# A nanobody against an antibiotic biosynthesis monooxygenase from Rhodobacterales

Target sequence (possibly one domain of the protein): MIYLVAMHRAHPGCEGVLKQSLVALIAPTRAEAGCIRYELHEARGHPGRFLFYEVWETQAHLDAHAASAHLAAYNETSRDWIAATELLPLDFVA

Starting nanobody sequence: QVQLVETGGGLVQAGGSLRLSCAASGRTSGIDIYAWFRQAPGTEREFVALISRDGSTNYADSVKGRFVISRDNDKNMAYLQMNSLKSEDTAIYYCGAVEYTPSSNPGFWIYNQYWGQGTQVTVSS

The site combines a helical surface of the target, around Asp63 to Asn75, with strand residues Met7 and Glu86 to Pro89. The nanobody initially meets the helical surface with CDR1, CDR2, framework residues and the end of CDR3, while the middle of CDR3 lies along the strand. Numbering is sequential along each chain and follows no antibody scheme.

All structures and effects come from comparing predicted complexes; none is measured. Each mutant is built on and compared with the current lead, which at first is the starting nanobody.

## 1. W109L

W109L, in CDR3, leaves the ranking essentially unchanged and is not adopted. Like tryptophan, leucine packs against target Pro89 and keeps a main-chain hydrogen bond with target Leu87. That bond needs no particular side chain, and a smaller hydrophobic group apparently covers the proline adequately.

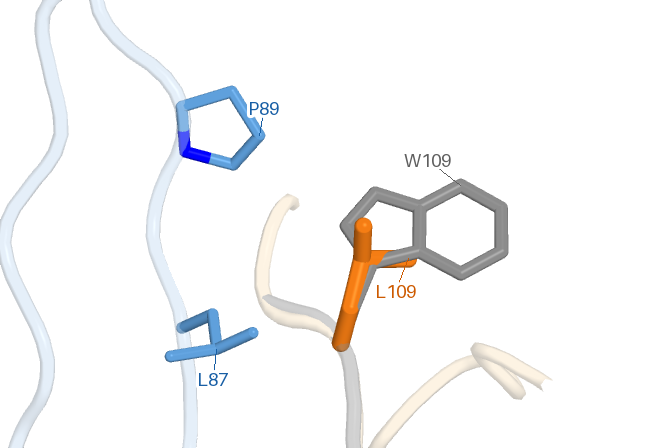
W109L beside target Leu87 and Pro89, with the old side chain in gray, the new one in orange and target residues in blue. Here and below, any dashes link polar atoms that lie close in one sampled model; only those that persist from model to model count as bonds in the text.

## 2. I33P and F108Y

With I33P in CDR1 and F108Y in CDR3, the mutant ranks far lower. In the lead, Ile33 rests on target Asp63, and Phe108 on target Met7, Glu86 and Leu88. The mutant cannot be placed reliably, so its contacts are unknown. Proline might distort CDR1, or the added hydroxyl might suit a largely nonpolar patch poorly.

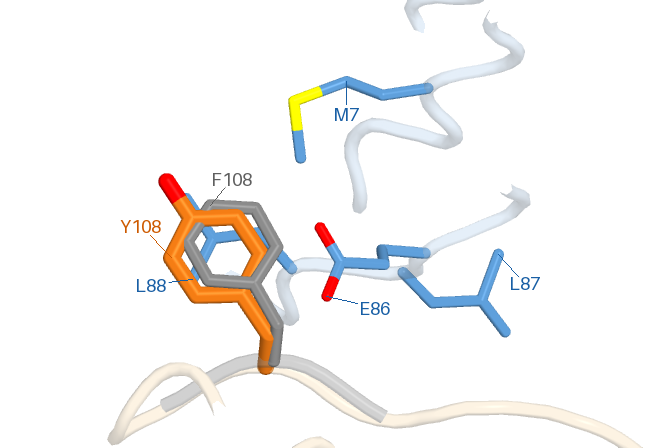
F108Y with target Met7, Glu86, Leu87 and Leu88.

## 3. N58S

The CDR2 mutation N58S is computed to be roughly neutral, and the lead stands. Asn58 only grazes target Ala64, and serine makes no consistent contact. In this pose, the position seems to have little to gain or lose.

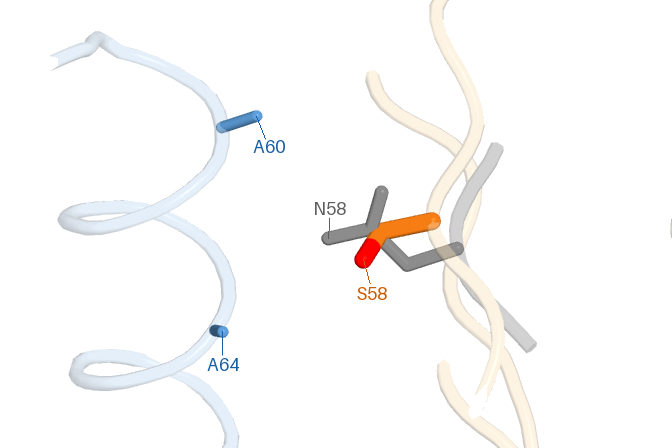
N58S near target Ala60 and Ala64.

## 4. N105R and Y111F

N105R and Y111F, both in CDR3, are together predicted to stabilize the complex, and this mutant becomes the current lead. Asn105 hardly reaches target Glu86, whereas the longer, positively charged arginine forms a salt bridge with it. Phe111 gives up the tyrosine's hydrogen bond to the backbone of target Ala66, but keeps its packing on Ala66 and Leu71 and adds Leu87. Charge pairing and extra hydrophobic contact could each account for the gain.

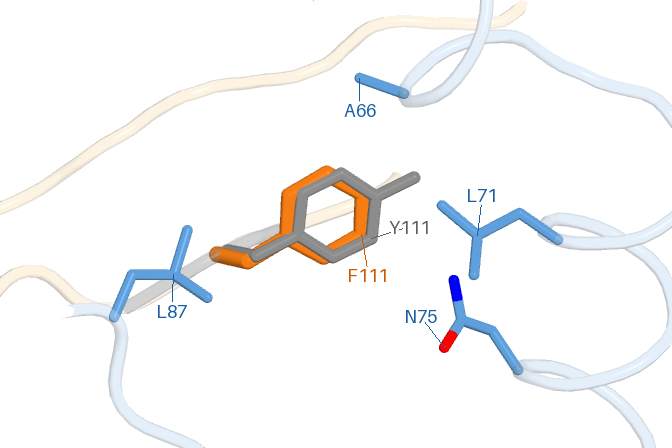
Y111F among target Ala66, Leu71, Asn75 and Leu87.

## 5. L50S and D54Y

Predicted affinity is higher with L50S and D54Y in CDR2, and both are carried forward. Leu50 packed on target Ala64; the small, polar serine instead hydrogen-bonds to the backbone of target Ala67. Asp54 had no stable partner, while tyrosine lies against target Asp63.

The pose also shifts. Binder Ile33 moves from target Asp63 to Ala66, and framework Phe37 leaves target Ala67 and Ser68 for Ala72 and Ala73. Less bulk at position 50 may permit this reseating, and removing an acid near Asp63 may help, but their effects are not separated.

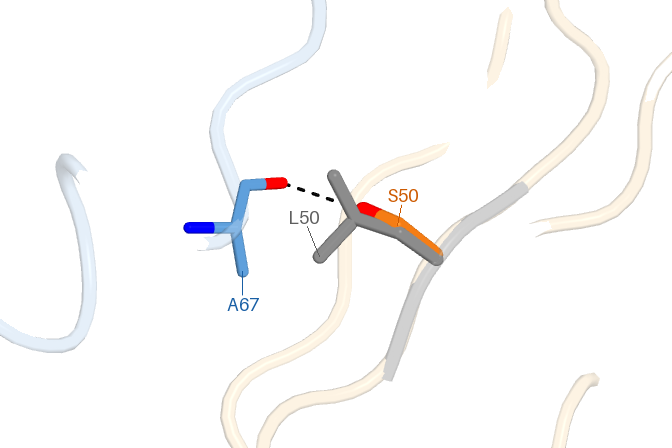
L50S at target Ala67, with the previous binder superimposed on the new pose.

## 6. S52M

S52M, in CDR2, ranks lower than the current lead. Serine sits at the fringe of target Asp63 and Ala67. Methionine packs against both, but binder Tyr54 loses its contact with Asp63. The longer side chain seems to displace a neighbor that was making better use of the same surface.

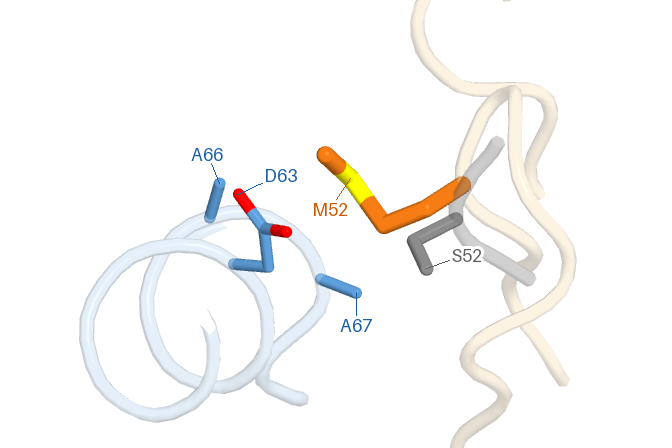
S52M beside target Asp63, Ala66 and Ala67.

## 7. Y54H and G107W

Combining Y54H in CDR2 with G107W in CDR3 is computed to be strongly unfavorable. Histidine trades the tyrosine's packing on target Asp63 for a hydrogen bond, and binder Ser50 gains packing on target Ala67. Tryptophan, like glycine, only brushes target Leu87, Leu88 and Pro89. The contacts do not explain so large a drop, though the loop may depend on glycine's backbone freedom.

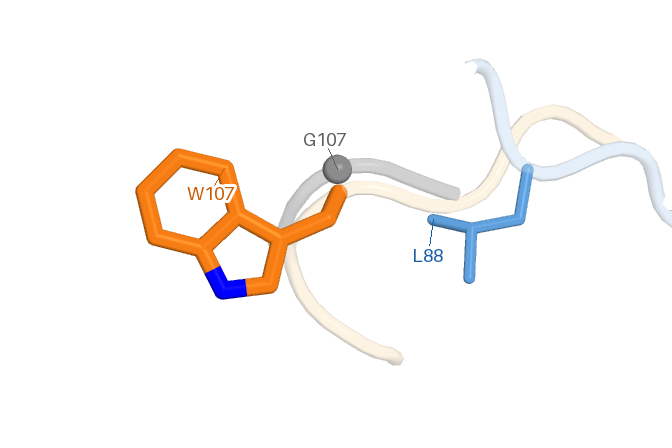
G107W near target Leu88.

## 8. S52D and S56L

The CDR2 pair S52D and S56L is predicted to destabilize the complex markedly. Both serines were marginal contacts. Leu56 now packs on target Ala60, but Asp52 puts a negative charge close to target Asp63. Binder Tyr54 loses Asp63, and Phe37 loses target Glu76, although binder Arg45 is also no longer close to the like charge of target Arg79. Repulsion between the aspartates is a plausible cause, and as with Met52, a larger residue here accompanies loss of the Tyr54 contact.

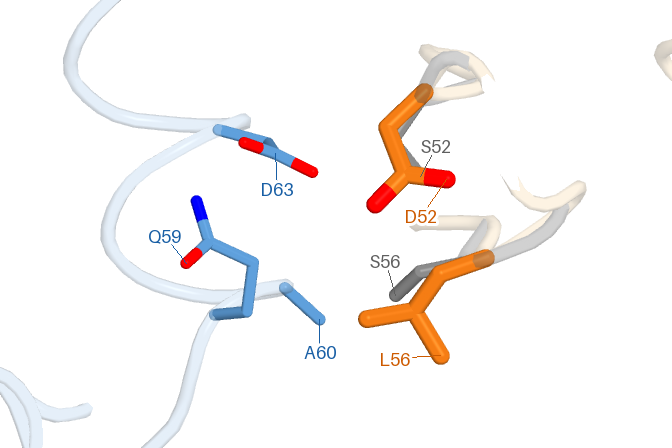
S56L and S52D near target Gln59, Ala60 and Asp63, with the previous binder superimposed on the new pose.

## 9. I33W and S103H

Predicted affinity is much lower for I33W in CDR1 with S103H in CDR3. Tryptophan packs on target Ala66, as isoleucine did. Histidine preserves the serine's hydrogen bond to target Glu86 and adds packing, while binder Ser50 packs on target Ala67. No lost contact accounts for the result; either ring may simply be too bulky for its place.

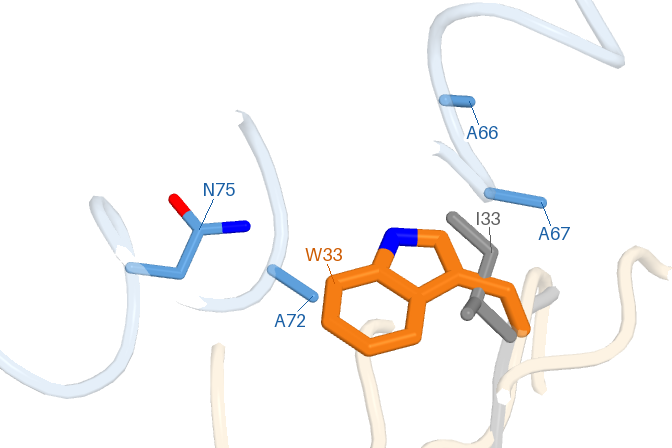
I33W with target Ala66, Ala67, Ala72 and Asn75.

## 10. W109Y and F111Y

A mutant carrying W109Y and F111Y in CDR3 ranks lower. Tyr109 retains the contacts with target Leu87 and Pro89. In the current pose, Phe111 packs on target Asn75 and Thr85 and forms a main-chain hydrogen bond with Thr85. Tyrosine keeps all this and adds a hydrogen bond to Asn75, but binder Gln113 loses its bond to the Asn75 backbone. The new bond thus appears to be an exchange, and the cost could arise at either position.

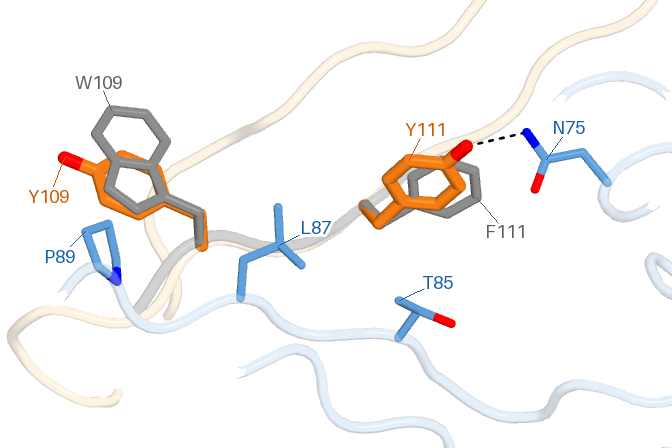
F111Y and W109Y against target Asn75, Thr85, Leu87 and Pro89.

## 11. Y54P and Y100L

Y54P in CDR2 and Y100L in CDR3 are jointly computed to be unfavorable. Proline still packs on target Asp63 and leucine on target Leu87, and binder Ser50 adds packing on target Ala67. With the partners preserved, the cause is unclear. The smaller side chains may cover less surface than the tyrosines, or proline may strain CDR2.

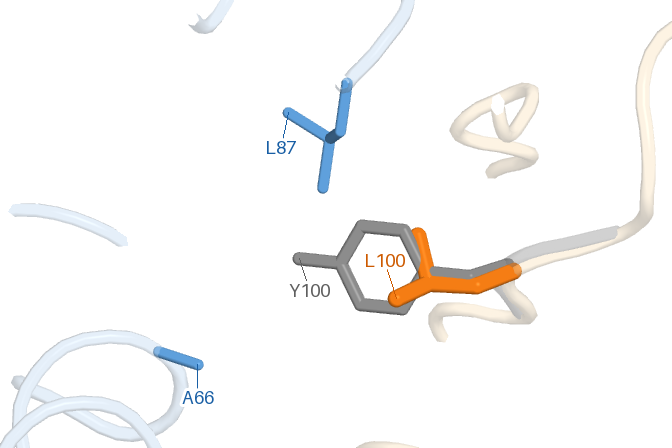
Y100L near target Ala66 and Leu87.

## 12. S103F

On its own, S103F in CDR3 is predicted to destabilize the complex. The serine's hydrogen bond to target Glu86 gives way to packing by phenylalanine, and binder Ile110 also comes to rest on Glu86. Covering a carboxylate with nonpolar groups probably costs hydration without supplying a polar partner in return.

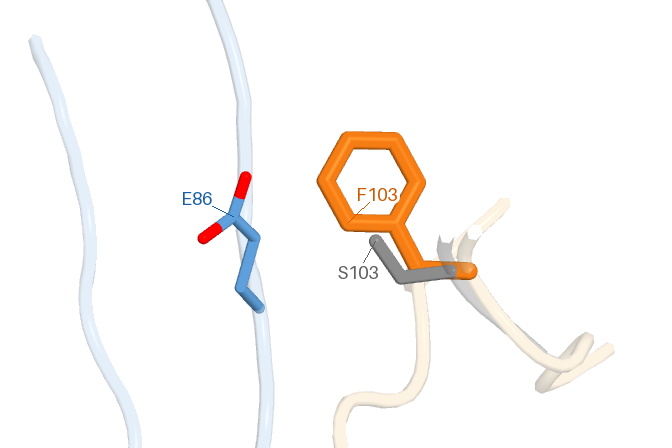
S103F at target Glu86.

## 13. I33D and W109L

I33D in CDR1 with W109L in CDR3 ranks much lower. Aspartate all but loses the isoleucine's contact with target Ala66, and binder Phe111 no longer packs on target Asn75. Leu109 keeps its contacts with target Leu87 and Pro89. Because W109L alone was neutral, suspicion falls on the charge placed beside a nonpolar alanine, although that earlier comparison used a different pose.

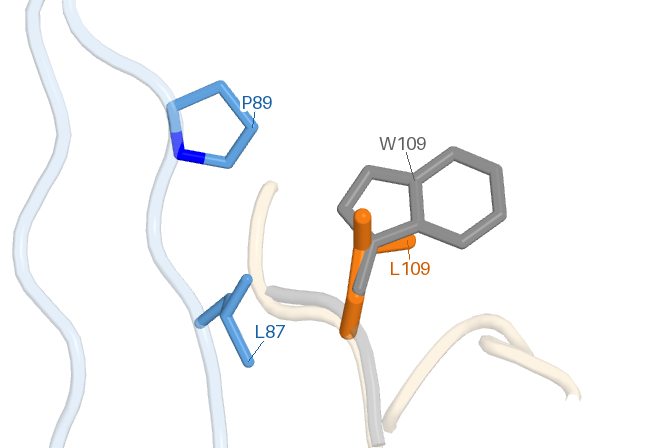
W109L beside target Leu87 and Pro89.

## 14. N58S

Applied to the current lead, N58S in CDR2 ranks higher and is adopted. In this pose Asn58 hydrogen-bonds to the backbone of target Ala67. Serine keeps that bond and also packs on target Ser68 and Ala69, probably because its shorter side chain allows a closer approach. The same mutation was neutral in mutant 3, when this position scarcely met the target: the value of a substitution depends on the pose.

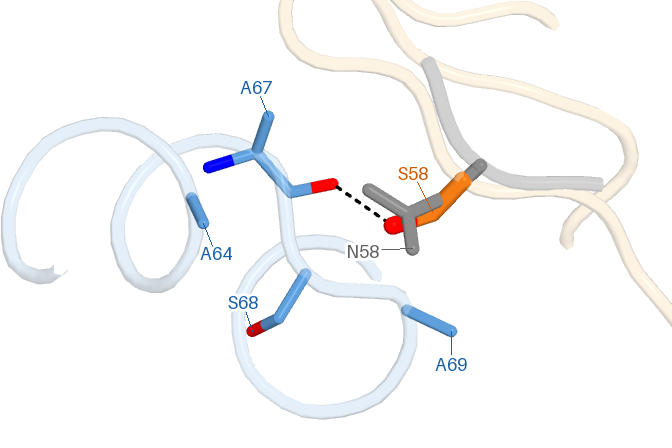
N58S with target Ala64, Ala67, Ser68 and Ala69.

## 15. S50D and R105K

With S50D in CDR2 and R105K in CDR3, predicted affinity is far lower. Lysine preserves the salt bridge to target Glu86. Aspartate packs on target Ala67 but loses the serine's hydrogen bond to its backbone. The pose slides back toward the starting arrangement: binder Ile33 leaves target Ala66 and Ala67 for Asp63, and Phe37 leaves Ala73 for Ala67 and Ser68. This suggests that Ser50 helps hold the newer pose, though a cost from lysine cannot be excluded.

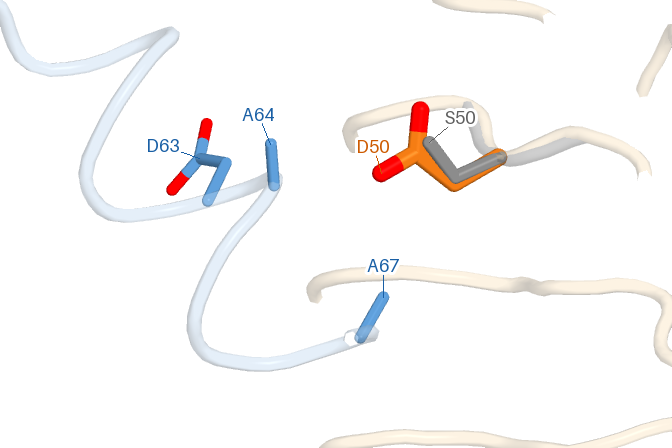
S50D near target Asp63, Ala64 and Ala67, with the previous binder superimposed on the new pose.

## 16. F111M

F111M, in CDR3, ranks about level with the current lead, which is retained. Methionine keeps the main-chain bond and packing with target Thr85 but not the packing on Asn75. Binder Ser103 loses its hydrogen bond to target Glu86, and Gln113 its bond to the Asn75 backbone. These losses have little net effect, which suggests that a flexible hydrophobic side chain can serve here and that neither bond is indispensable.

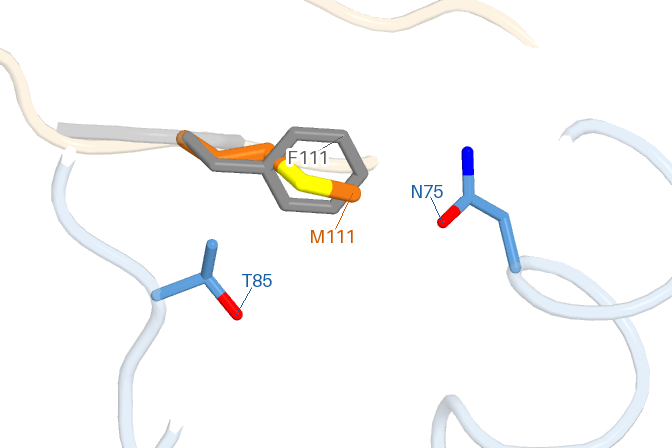
F111M beside target Asn75 and Thr85.

## 17. S58N and S103G

S58N in CDR2 together with S103G in CDR3 is computed to be unfavorable. Asparagine keeps the bond to the target's Ala67 backbone and the packing on Ser68, but loses Ala69. Glycine, lacking a side chain, makes no lasting contact where serine bonded to target Glu86. Reversing the favorable mutation at position 58 may be explanation enough, so the share due to glycine is uncertain.

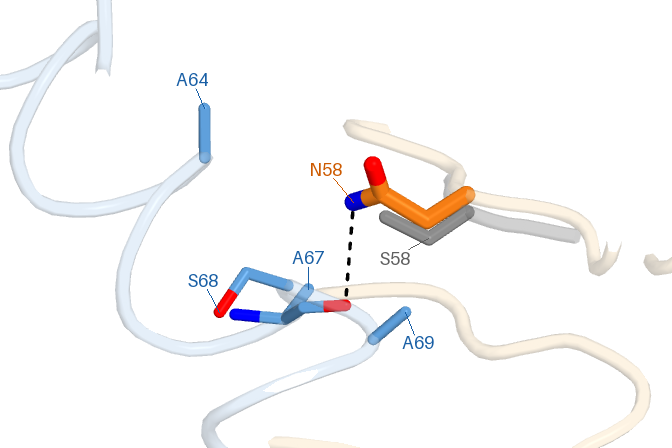
S58N with target Ala64, Ala67, Ser68 and Ala69.

## The resulting design

The best design is mutant 14, which carries L50S, D54Y, N58S, N105R and Y111F. It ranks far higher than the starting nanobody, and its interface is predicted with confidence.

Final sequence: QVQLVETGGGLVQAGGSLRLSCAASGRTSGIDIYAWFRQAPGTEREFVASISRYGSTSYADSVKGRFVISRDNDKNMAYLQMNSLKSEDTAIYYCGAVEYTPSSRPGFWIFNQYWGQGTQVTVSS

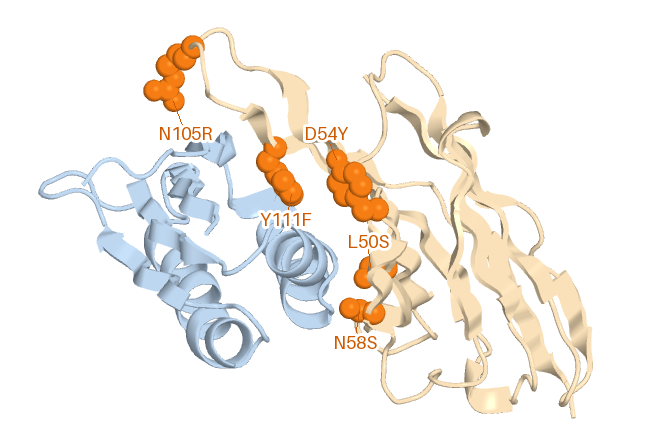
The final complex, with the target in pale blue, the binder in pale orange and side chains that differ from the start as orange spheres.

## What the target wants from a binder

On the alanine-rich helical surface, the predictions favor small hydrogen-bonding side chains flanked by hydrophobic ones. Binder Ser50 and Ser58 bond to the backbone of target Ala67, and a small residue at 52 appears to leave room for Tyr54 on target Asp63. Binder Ile33 covers target Ala66 and Ala67. Framework Phe37, Phe47 and Trp115 extend the packing from target Ala69 to Arg79, and Arg45 pairs with target Glu76; these framework positions were not varied.

Along the strand, the favored design uses main-chain hydrogen bonds from binder positions 109 and 111 to target Leu87 and Thr85. Both positions carry hydrophobic side chains with some latitude: leucine was tolerated at 109 in the starting pose, and methionine at 111 in the final one. Binder Tyr100 and Phe108 cover target Leu87, Leu88 and Met7, while target Glu86 is met by a positive charge at 105 and a small polar residue at 103.

The predictions disfavor methionine at 52 and phenylalanine at 103. Evidence from paired mutations, which is less certain, also argues against aspartate at 33, 50 or 52, proline at 33 or 54, and tryptophan at 33 or 107. Added bulk and extra contacts do not by themselves raise predicted affinity, especially when they displace a neighbor.